The target is the UPF0102 protein COU75_02445 from Candidatus Peregrinibacteria, possibly just one domain of it: MNHISVGKHGEALAVAYLRGIDYKIYRRNIRLGRDEIDIIAYDTIQRTLVFVEVKTRSRFDADFLPALGLTPRKKRALKRAAWKWMKDHEYDAPWRIDGIFVIGSKVFRHIRQMQ

The starting design is a 92-residue minibinder: MEEDENVFLDEMPLEKNGKKYKAYFFMPENPEDYKPDDIVRVIITLFPEDEEEEEEFADYYKGTMDVKKKDLNDEVLEEFAKKSLEEWLKKQ

A model of the two together, with the target as the first chain:
Amino acid sequence: MNHISVGKHGEALAVAYLRGIDYKIYRRNIRLGRDEIDIIAYDTIQRTLVFVEVKTRSRFDADFLPALGLTPRKKRALKRAAWKWMKDHEYDAPWRIDGIFVIGSKVFRHIRQMQ
Amino acid sequence: MEEDENVFLDEMPLEKNGKKYKAYFFMPENPEDYKPDDIVRVIITLFPEDEEEEEEFADYYKGTMDVKKKDLNDEVLEEFAKKSLEEWLKKQ
């Protein structure tokens, strides 16, 4: 039986968590040219399309800060991919980018509106 | 920018009528805010183990349970998952 990679397990946890807080999952693991989107979801409470980046670490490092997981270059790449997806699907309503940071199998953080 | 801290408690497989499911348990609040006798809310999400990634708006179950922090253990989570699956399948 094959082990699930840390990244795949982190994404599975993120999907389960998002569903637990009333997000609907549109798509997962979308590639748009050279850009990638981990999860596209809909926040049913805020009525907002959400592009989610999932970052996974095997353990907590005292110097690890979840907010530092997205460089300006990564943020621009996510915005570019989000724009292309919304254009291709003719979506013109509220949207945002969120981060979900998984540390080990037990603790994580959800940061809303990273753009 | 808004930030939430969450605790993933556990995950477990379930099987009923030849079909496999996966349960995930979370506490959406800071665990350090609770004393042993405090009531905590546990959230379960439950869906088929082999759910396809491309399926938009795939069906799933969400439920909650209130329990004392000190009473939270694997047996309680397993019972919660079994009851949740029964409830979900009854609605179908």
């Amino acid at each position: 039986m094959n082990h699930i990679s840390v990244g795949k397990h982190g994404e599975a946890l993120a999907v389960a968590y998002l569903r637990g807080i009333d997000y609907k999952i549109y798509r997962r693991n979308i590639r748009l040219g050279r850009d990638e989107i981990d999860i596209i979801a809909y926040d049913t409470i805020q009525r907002t399309l959400v592009f989610v980046e999932v970052k996974t670490r095997s353990r907590f490092d005292a110097d690890f800060l979840p907010a530092l997981g997205l460089t300006p270059r990564k943020k621009r790449a996510l915005k570019r991919a989000a724009w292309k997806w919304m254009k291709d699907h003719e979506y013109d309503a509220p949207w945002r980018i969120d981060g979900i940071f998984v540390i080990g199998s037990k603790v994580f953080r959800h940061i809303r509106q990273m753009q | 920018m808004e930030e939430d801290e969450n605790v993933f408690l556990d995950e477990m497989p379930l099987e009923k009528n030849g079909k496999k499911y996966k349960a995930y348990f979370f506490m959406p609040e800071n665990p350090e805010d609770y004393k042993p006798d405090d009531i905590v809310r546990v959230i379960i999400t439950l869906f088929p183990e082999d759910e396809e990634e491309e399926e938009e708006f795939a069906d799933y179950y969400k439920g909650t349970m209130d329990v004392k922090k000190k009473d939270l253990n694997d047996e309680v989570l397993e019972e919660f998952a079994k009851k949740s699956l029964e409830e979900w399948l009854k609605k179908q």

The site spans a helical face of the target, including L13, A16, Y17, R19 and G20, and two stretches of strand, Y23 to R28 and K106 to R112. Every structure here is computed, and every verdict on binding comes from a prediction rather than a measurement.

## Trial 1: F8M + E11Q

Q: What happens with F8M + E11Q, both in the binder's first strand?

A: The modelled interface deteriorates sharply. Binder F8 lies against target L13, S105 and K106, while binder E11 hydrogen-bonds to target H9. The substitutions trade a rigid ring for a flexible chain and remove a charge. Either could matter, and the variant has no reliable pose to tell us which.

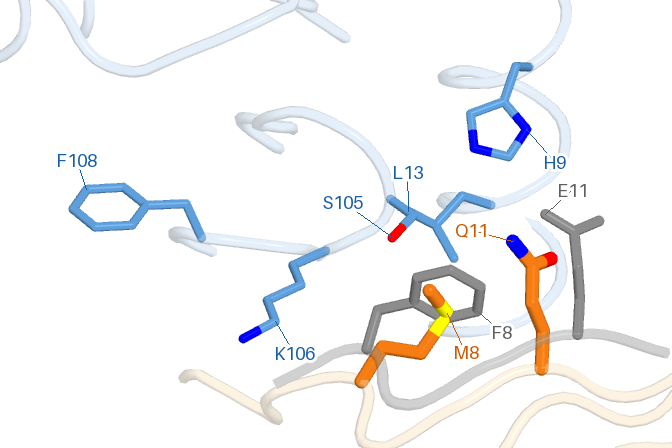
F8M + E11Q near target H9, L13, S105 and K106, with old side chains in gray, new ones in orange and target residues in blue. Each close-up shows one of several predicted models, with close polar atoms joined by dashes; the text counts only contacts that most of the models share.

## Trial 2: D4I + F57Y

Q: How does the design respond to D4I + F57Y, in the first strand and a loop?

A: The modelled interaction gets much weaker, and its geometry becomes uncertain. Binder D4 has a backbone hydrogen bond to target H110 and a salt bridge to R112, which isoleucine cannot form. Binder F57 rests against target K24 and Y26, where an added hydroxyl might fit poorly. The two effects cannot be separated.

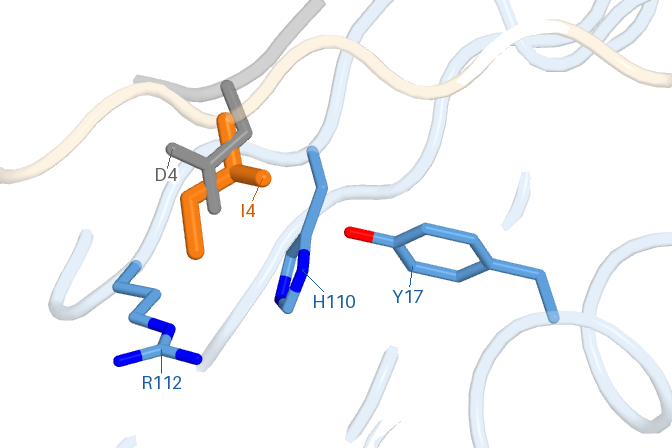
D4I beside target Y17, H110 and R112.

## Trial 3: E56A

Q: What does E56A, a shorter side chain in a binder loop, do?

A: It makes the modelled interaction far weaker, with no dependable placement of the binder. Binder E56 lies along target Y26 and R27. Alanine probably gives up both that surface contact and a useful negative charge beside the arginine.

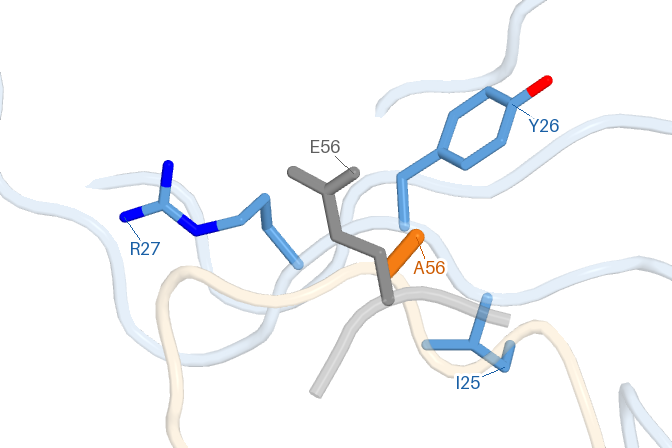
E56A beside target I25, Y26 and R27.

## Trial 4: L9R + E55D

Q: What about L9R + E55D, one in the first strand and one in a loop?

A: The modelled interface deteriorates badly, and the pose is in doubt. Binder L9 has no consistent contact with the target, and binder E55 only grazes target Y26, so the contacts do not explain the loss.

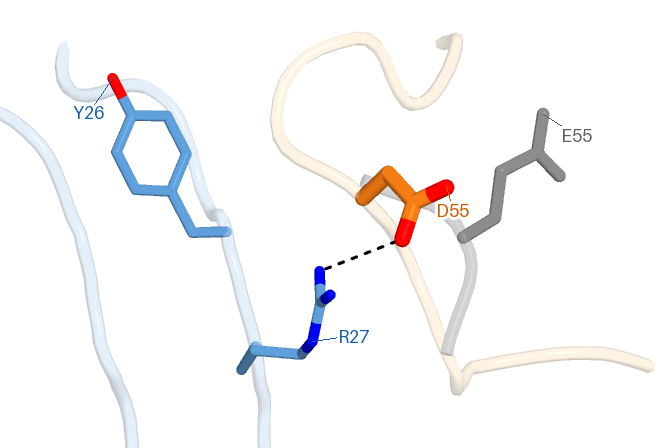
E55D near target Y26 and R27.

## Trial 5: E53Y + F57E

Q: How do two substitutions in one loop, E53Y + F57E, fare?

A: A far weaker modelled interaction results, without a trustworthy pose. Binder E53 touches target R28 and hydrogen-bonds to N29. Binder F57 covers target K24 and Y26 and makes a backbone hydrogen bond to I25. In effect the acid and the ring trade places, and either may be poorly matched to its new neighbours.

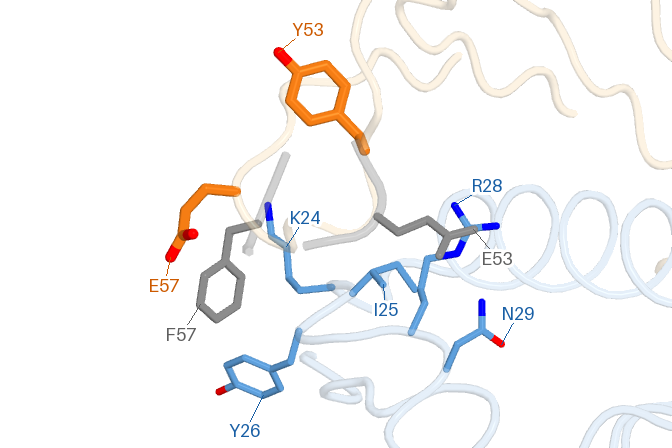
E53Y + F57E, laid onto the earlier design's pose, with target K24, I25, Y26, R28 and N29.

## Trial 6: E3M + F8V

Q: What comes of E3M + F8V in the first strand?

A: The modelled interface deteriorates severely, leaving the binder's position unresolved. Binder E3 touches target R109 and I111 and forms a salt bridge with the arginine, which methionine cannot do. Valine at binder position 8 may also be too short to reach target L13 and K106, though neither substitution is tested alone.

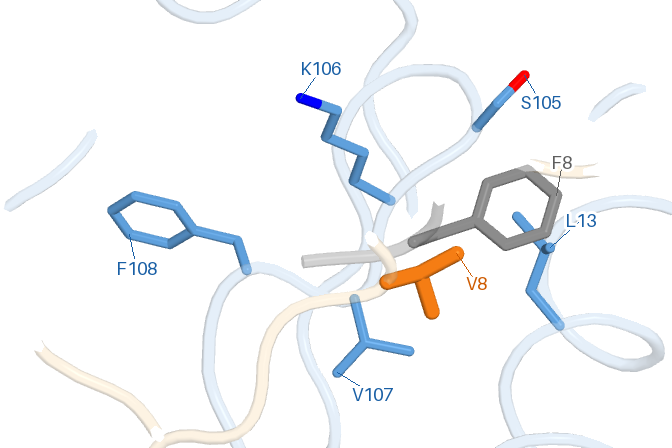
F8V near target L13, S105, K106 and F108.

## Trial 7: Y24F + E53D

Q: What is the effect of Y24F + E53D, in the second strand and a loop?

A: The modelled interaction gets weaker, and no convincing pose emerges. Binder Y24 sits against target L13 and A16, and phenylalanine keeps its ring but drops the hydroxyl. Aspartate keeps the charge of binder E53 with less reach toward target R28 and N29. Either small change could be responsible.

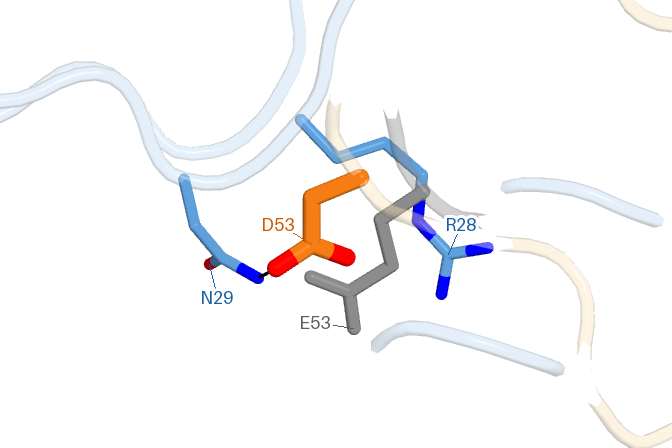
E53D beside target R28 and N29.

## Trial 8: F26R + E53Q

Q: Where does F26R + E53Q, also in the second strand and a loop, take the design?

A: To a much weaker modelled interaction, with an uncertain pose. Binder F26 covers target A16 and Y17, a largely nonpolar patch where burying arginine is likely to be costly. E53Q also removes a negative charge beside target R28, so the blame may be shared.

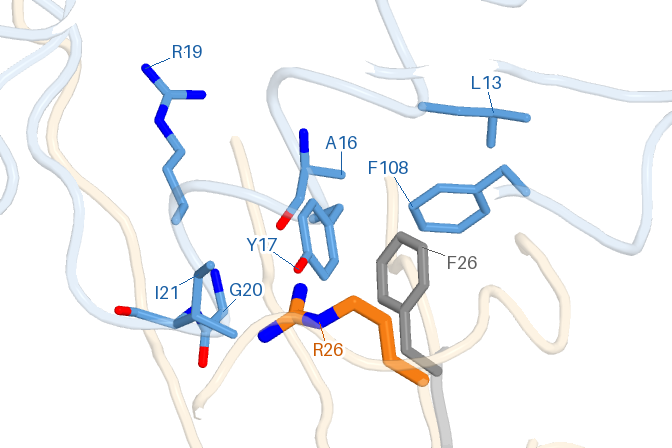
F26R, laid onto the earlier design's pose, near target L13, A16, Y17 and G20.

## Trial 9: F8T + K62G

Q: How does F8T + K62G, in the first and fourth strands, turn out?

A: The modelled interface deteriorates greatly, and the binder cannot be placed with confidence. Threonine offers target L13 less nonpolar surface than binder F8 does. Glycine removes the side chain of binder K62, which hydrogen-bonds to the backbone of target G20 and forms a salt bridge with D22. Both losses are plausible causes.

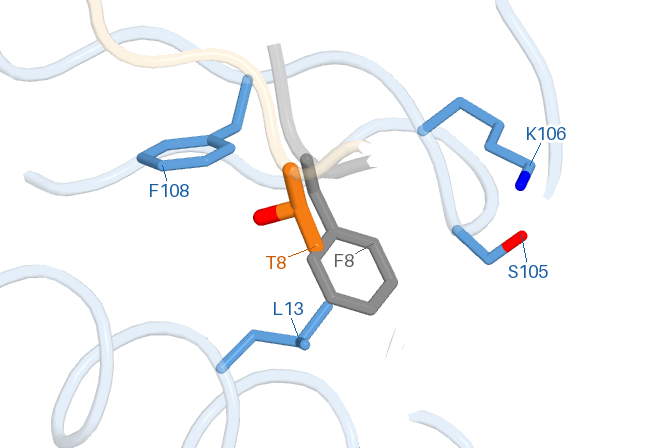
F8T, laid onto the earlier design's pose, with target L13, S105, K106 and F108.

## Trial 10: E5P

Q: What does E5P do in the first strand?

A: The modelled interface holds about steady. Binder E5 only brushes target F108 and R109, whereas proline nestles against Y17 and V107. Binder E56 gains a salt bridge to target R27, but those from binder E3 to target R109 and binder D4 to target R112 disappear. Gains and losses seem to cancel, and the starting design remains the running best.

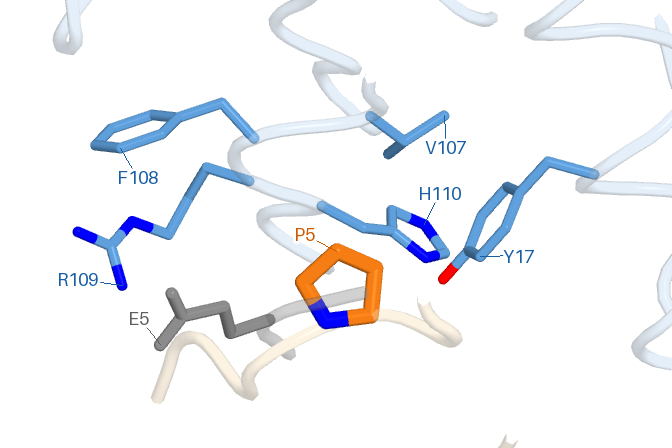
E5P among target Y17, V107, F108 and R109.

## Trial 11: N30D

Q: What follows from N30D, which adds a charge to a binder loop?

A: The modelled interaction gets much weaker, and the pose becomes unreliable. Binder N30 has no lasting contact with the target, so the contacts offer no explanation.

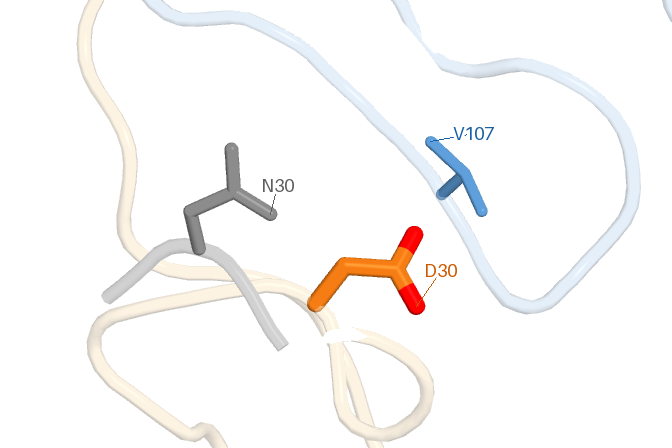
N30D, laid onto the earlier design's pose, with target V107.

## Trial 12: F57V

Q: How does the loop substitution F57V perform?

A: The modelled interface suffers a large deterioration, with no settled pose. Valine is still hydrophobic, but it probably cannot span target K24 and Y26 as the ring of binder F57 does. This single substitution shows that position 57 is sensitive, consistent with the paired tyrosine and glutamate trials.

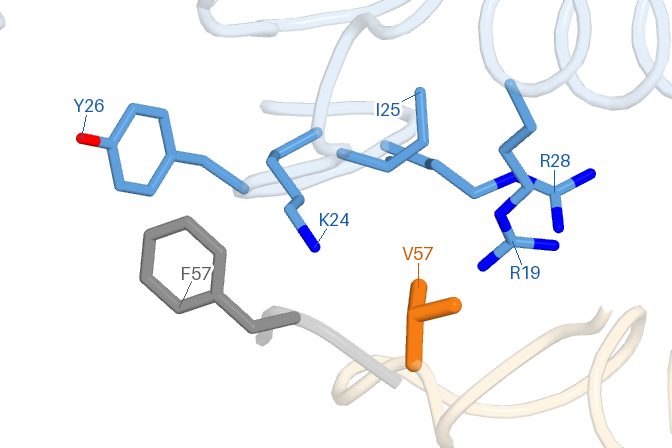
F57V, laid onto the earlier design's pose, near target K24, I25 and Y26.

## Trial 13: F26I

Q: And F26I, in the second strand?

A: The modelled interaction weakens, and its pose is doubtful. Isoleucine preserves the nonpolar character of binder F26 but lacks its flat face for target A16 and Y17. Together with the arginine variant, this suggests a patch that suits an aromatic ring.

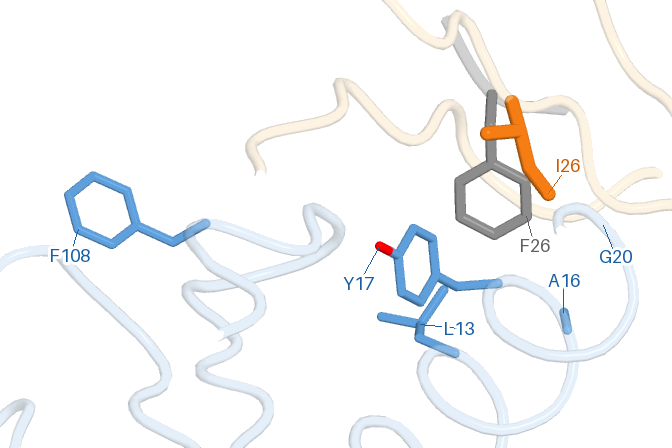
F26I near target L13, A16, Y17 and F108.

## Trial 14: M1W + K62S

Q: What happens with M1W + K62S, at the binder's N-terminus and in its fourth strand?

A: The modelled interface deteriorates steeply, and no credible pose remains. Binder M1 leans on target I111, where tryptophan may be too bulky. Serine at binder position 62, like glycine earlier, cannot form the salt bridge to target D22. Both lysine replacements come with a second substitution, so the case against them is only suggestive.

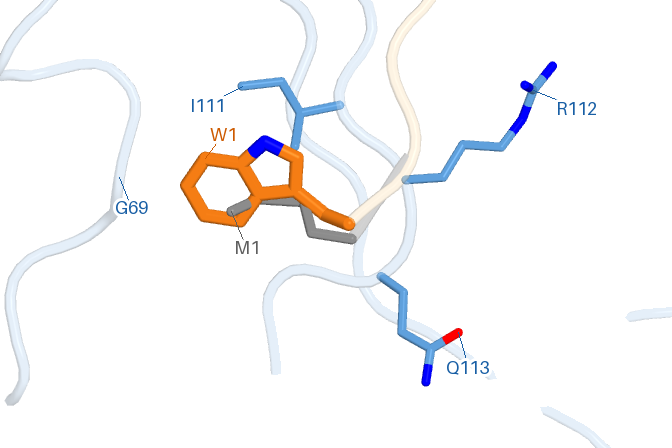
M1W near target I111, R112 and Q113.

## Trial 15: Y60E

Q: What does Y60E bring to its loop?

A: A much weaker modelled interaction, with the binder's placement uncertain. Binder Y60 lies against target R19 and hydrogen-bonds to its backbone. An acid might seem a natural partner for arginine, but the ring's broad contact is apparently worth more here.

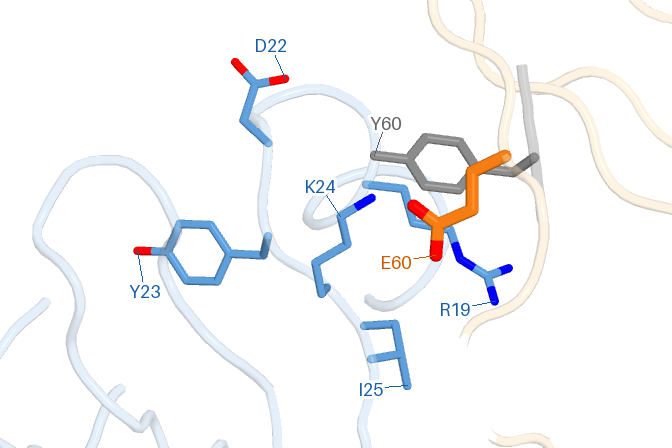
Y60E, laid onto the earlier design's pose, near target R19, D22, Y23 and K24.

## Trial 16: F8L + F47S

Q: How does F8L + F47S, in the first and third strands, fare?

A: The modelled interface improves greatly, and this variant becomes the running best. Binder L8 keeps the contacts with target L13 and K106, lets go of S105 and adds a backbone hydrogen bond to K106. Binder F47 had covered target A16 and R19, whereas serine only skims R19.

Elsewhere, binder E5 meets target V107, binder E51 gains a salt bridge to target R28, and binder E53 gains one to target K8. Binder Y60 loses its hydrogen bond to the backbone of target R19. Removing bulk may let the binder settle more closely, but neither substitution can take the credit alone. The earlier methionine, valine and threonine at position 8 all had different partners, so leucine's advantage over them is unproven.

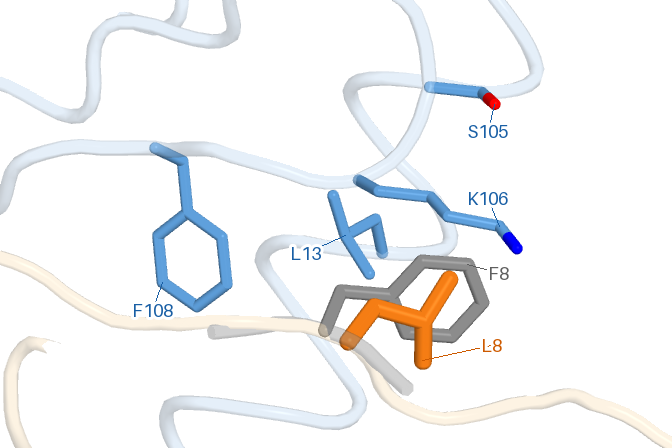
F8L beside target L13, S105, K106 and F108.

## Trial 17: N6H

Q: What does N6H, in the first strand, do on top of F8L + F47S?

A: The modelled interaction gets stronger, and the substitution joins the running best. Beforehand, binder N6 touches target Y17 and F108 and makes a backbone hydrogen bond to F108. Histidine keeps that bond and the Y17 contact, though it no longer rests against F108.

Binder Y60 gains a hydrogen bond to the backbone of target Y23, while binder E3 loses its salt bridge to target R109 and binder F26 loses touch with target L13. Histidine's ring may suit the neighbouring tyrosine, but these mixed changes do not fully explain the gain.

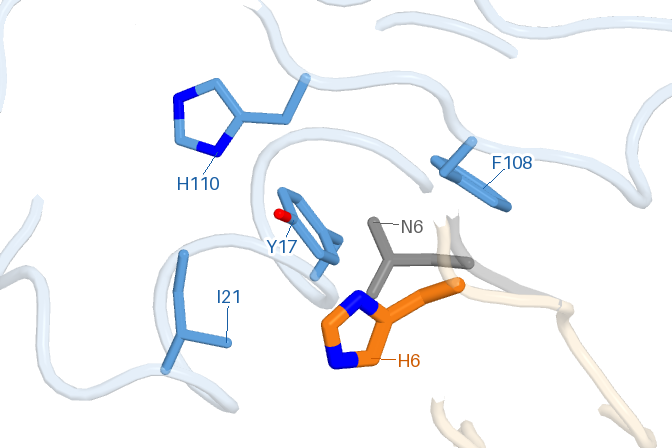
N6H near target Y17, I21, F108 and H110.

## What this target wants

The best design overall carries N6H + F8L + F47S. Its modelled interface is confidently placed and much improved over the start: MEEDEHVLLDEMPLEKNGKKYKAYFFMPENPEDYKPDDIVRVIITLSPEDEEEEEEFADYYKGTMDVKKKDLNDEVLEEFAKKSLEEWLKKQ

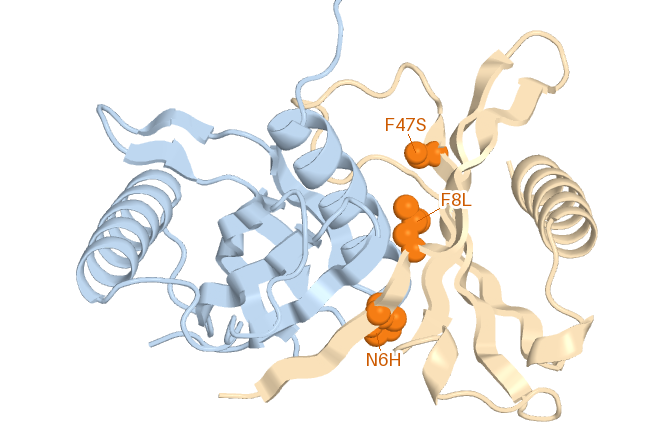
The final complex, with the target in pale blue, the binder in pale orange and side chains that differ from the start as orange spheres.

The predictions favor a binder strand running along the target's K106 to R112 strand, with backbone hydrogen bonds from binder positions 2, 4, 6 and 8. They favor histidine at 6, beside target Y17, and leucine at 8, against target L13 and K106, together with a small serine at 47.

Aromatic rings appear to carry much of the rest: binder F26 on target A16 and Y17, binder F57 on target K24 to Y26, and binder Y60 on target R19. Binder E56 supplies a long acidic side chain beside target Y26 and R27. Single substitutions at each of these four positions weaken the modelled interaction.

With less direct evidence, the predictions also favor keeping binder Y24 against target L13 and A16, acids at binder positions 4, 51 and 53 facing the target's basic residues, and binder K62 opposite target D22. They argue against swapping the rings at 26 and 57 for branched side chains, putting an acid at 60, trimming E56, or assuming that a residue with little target contact, such as binder N30, is free to change.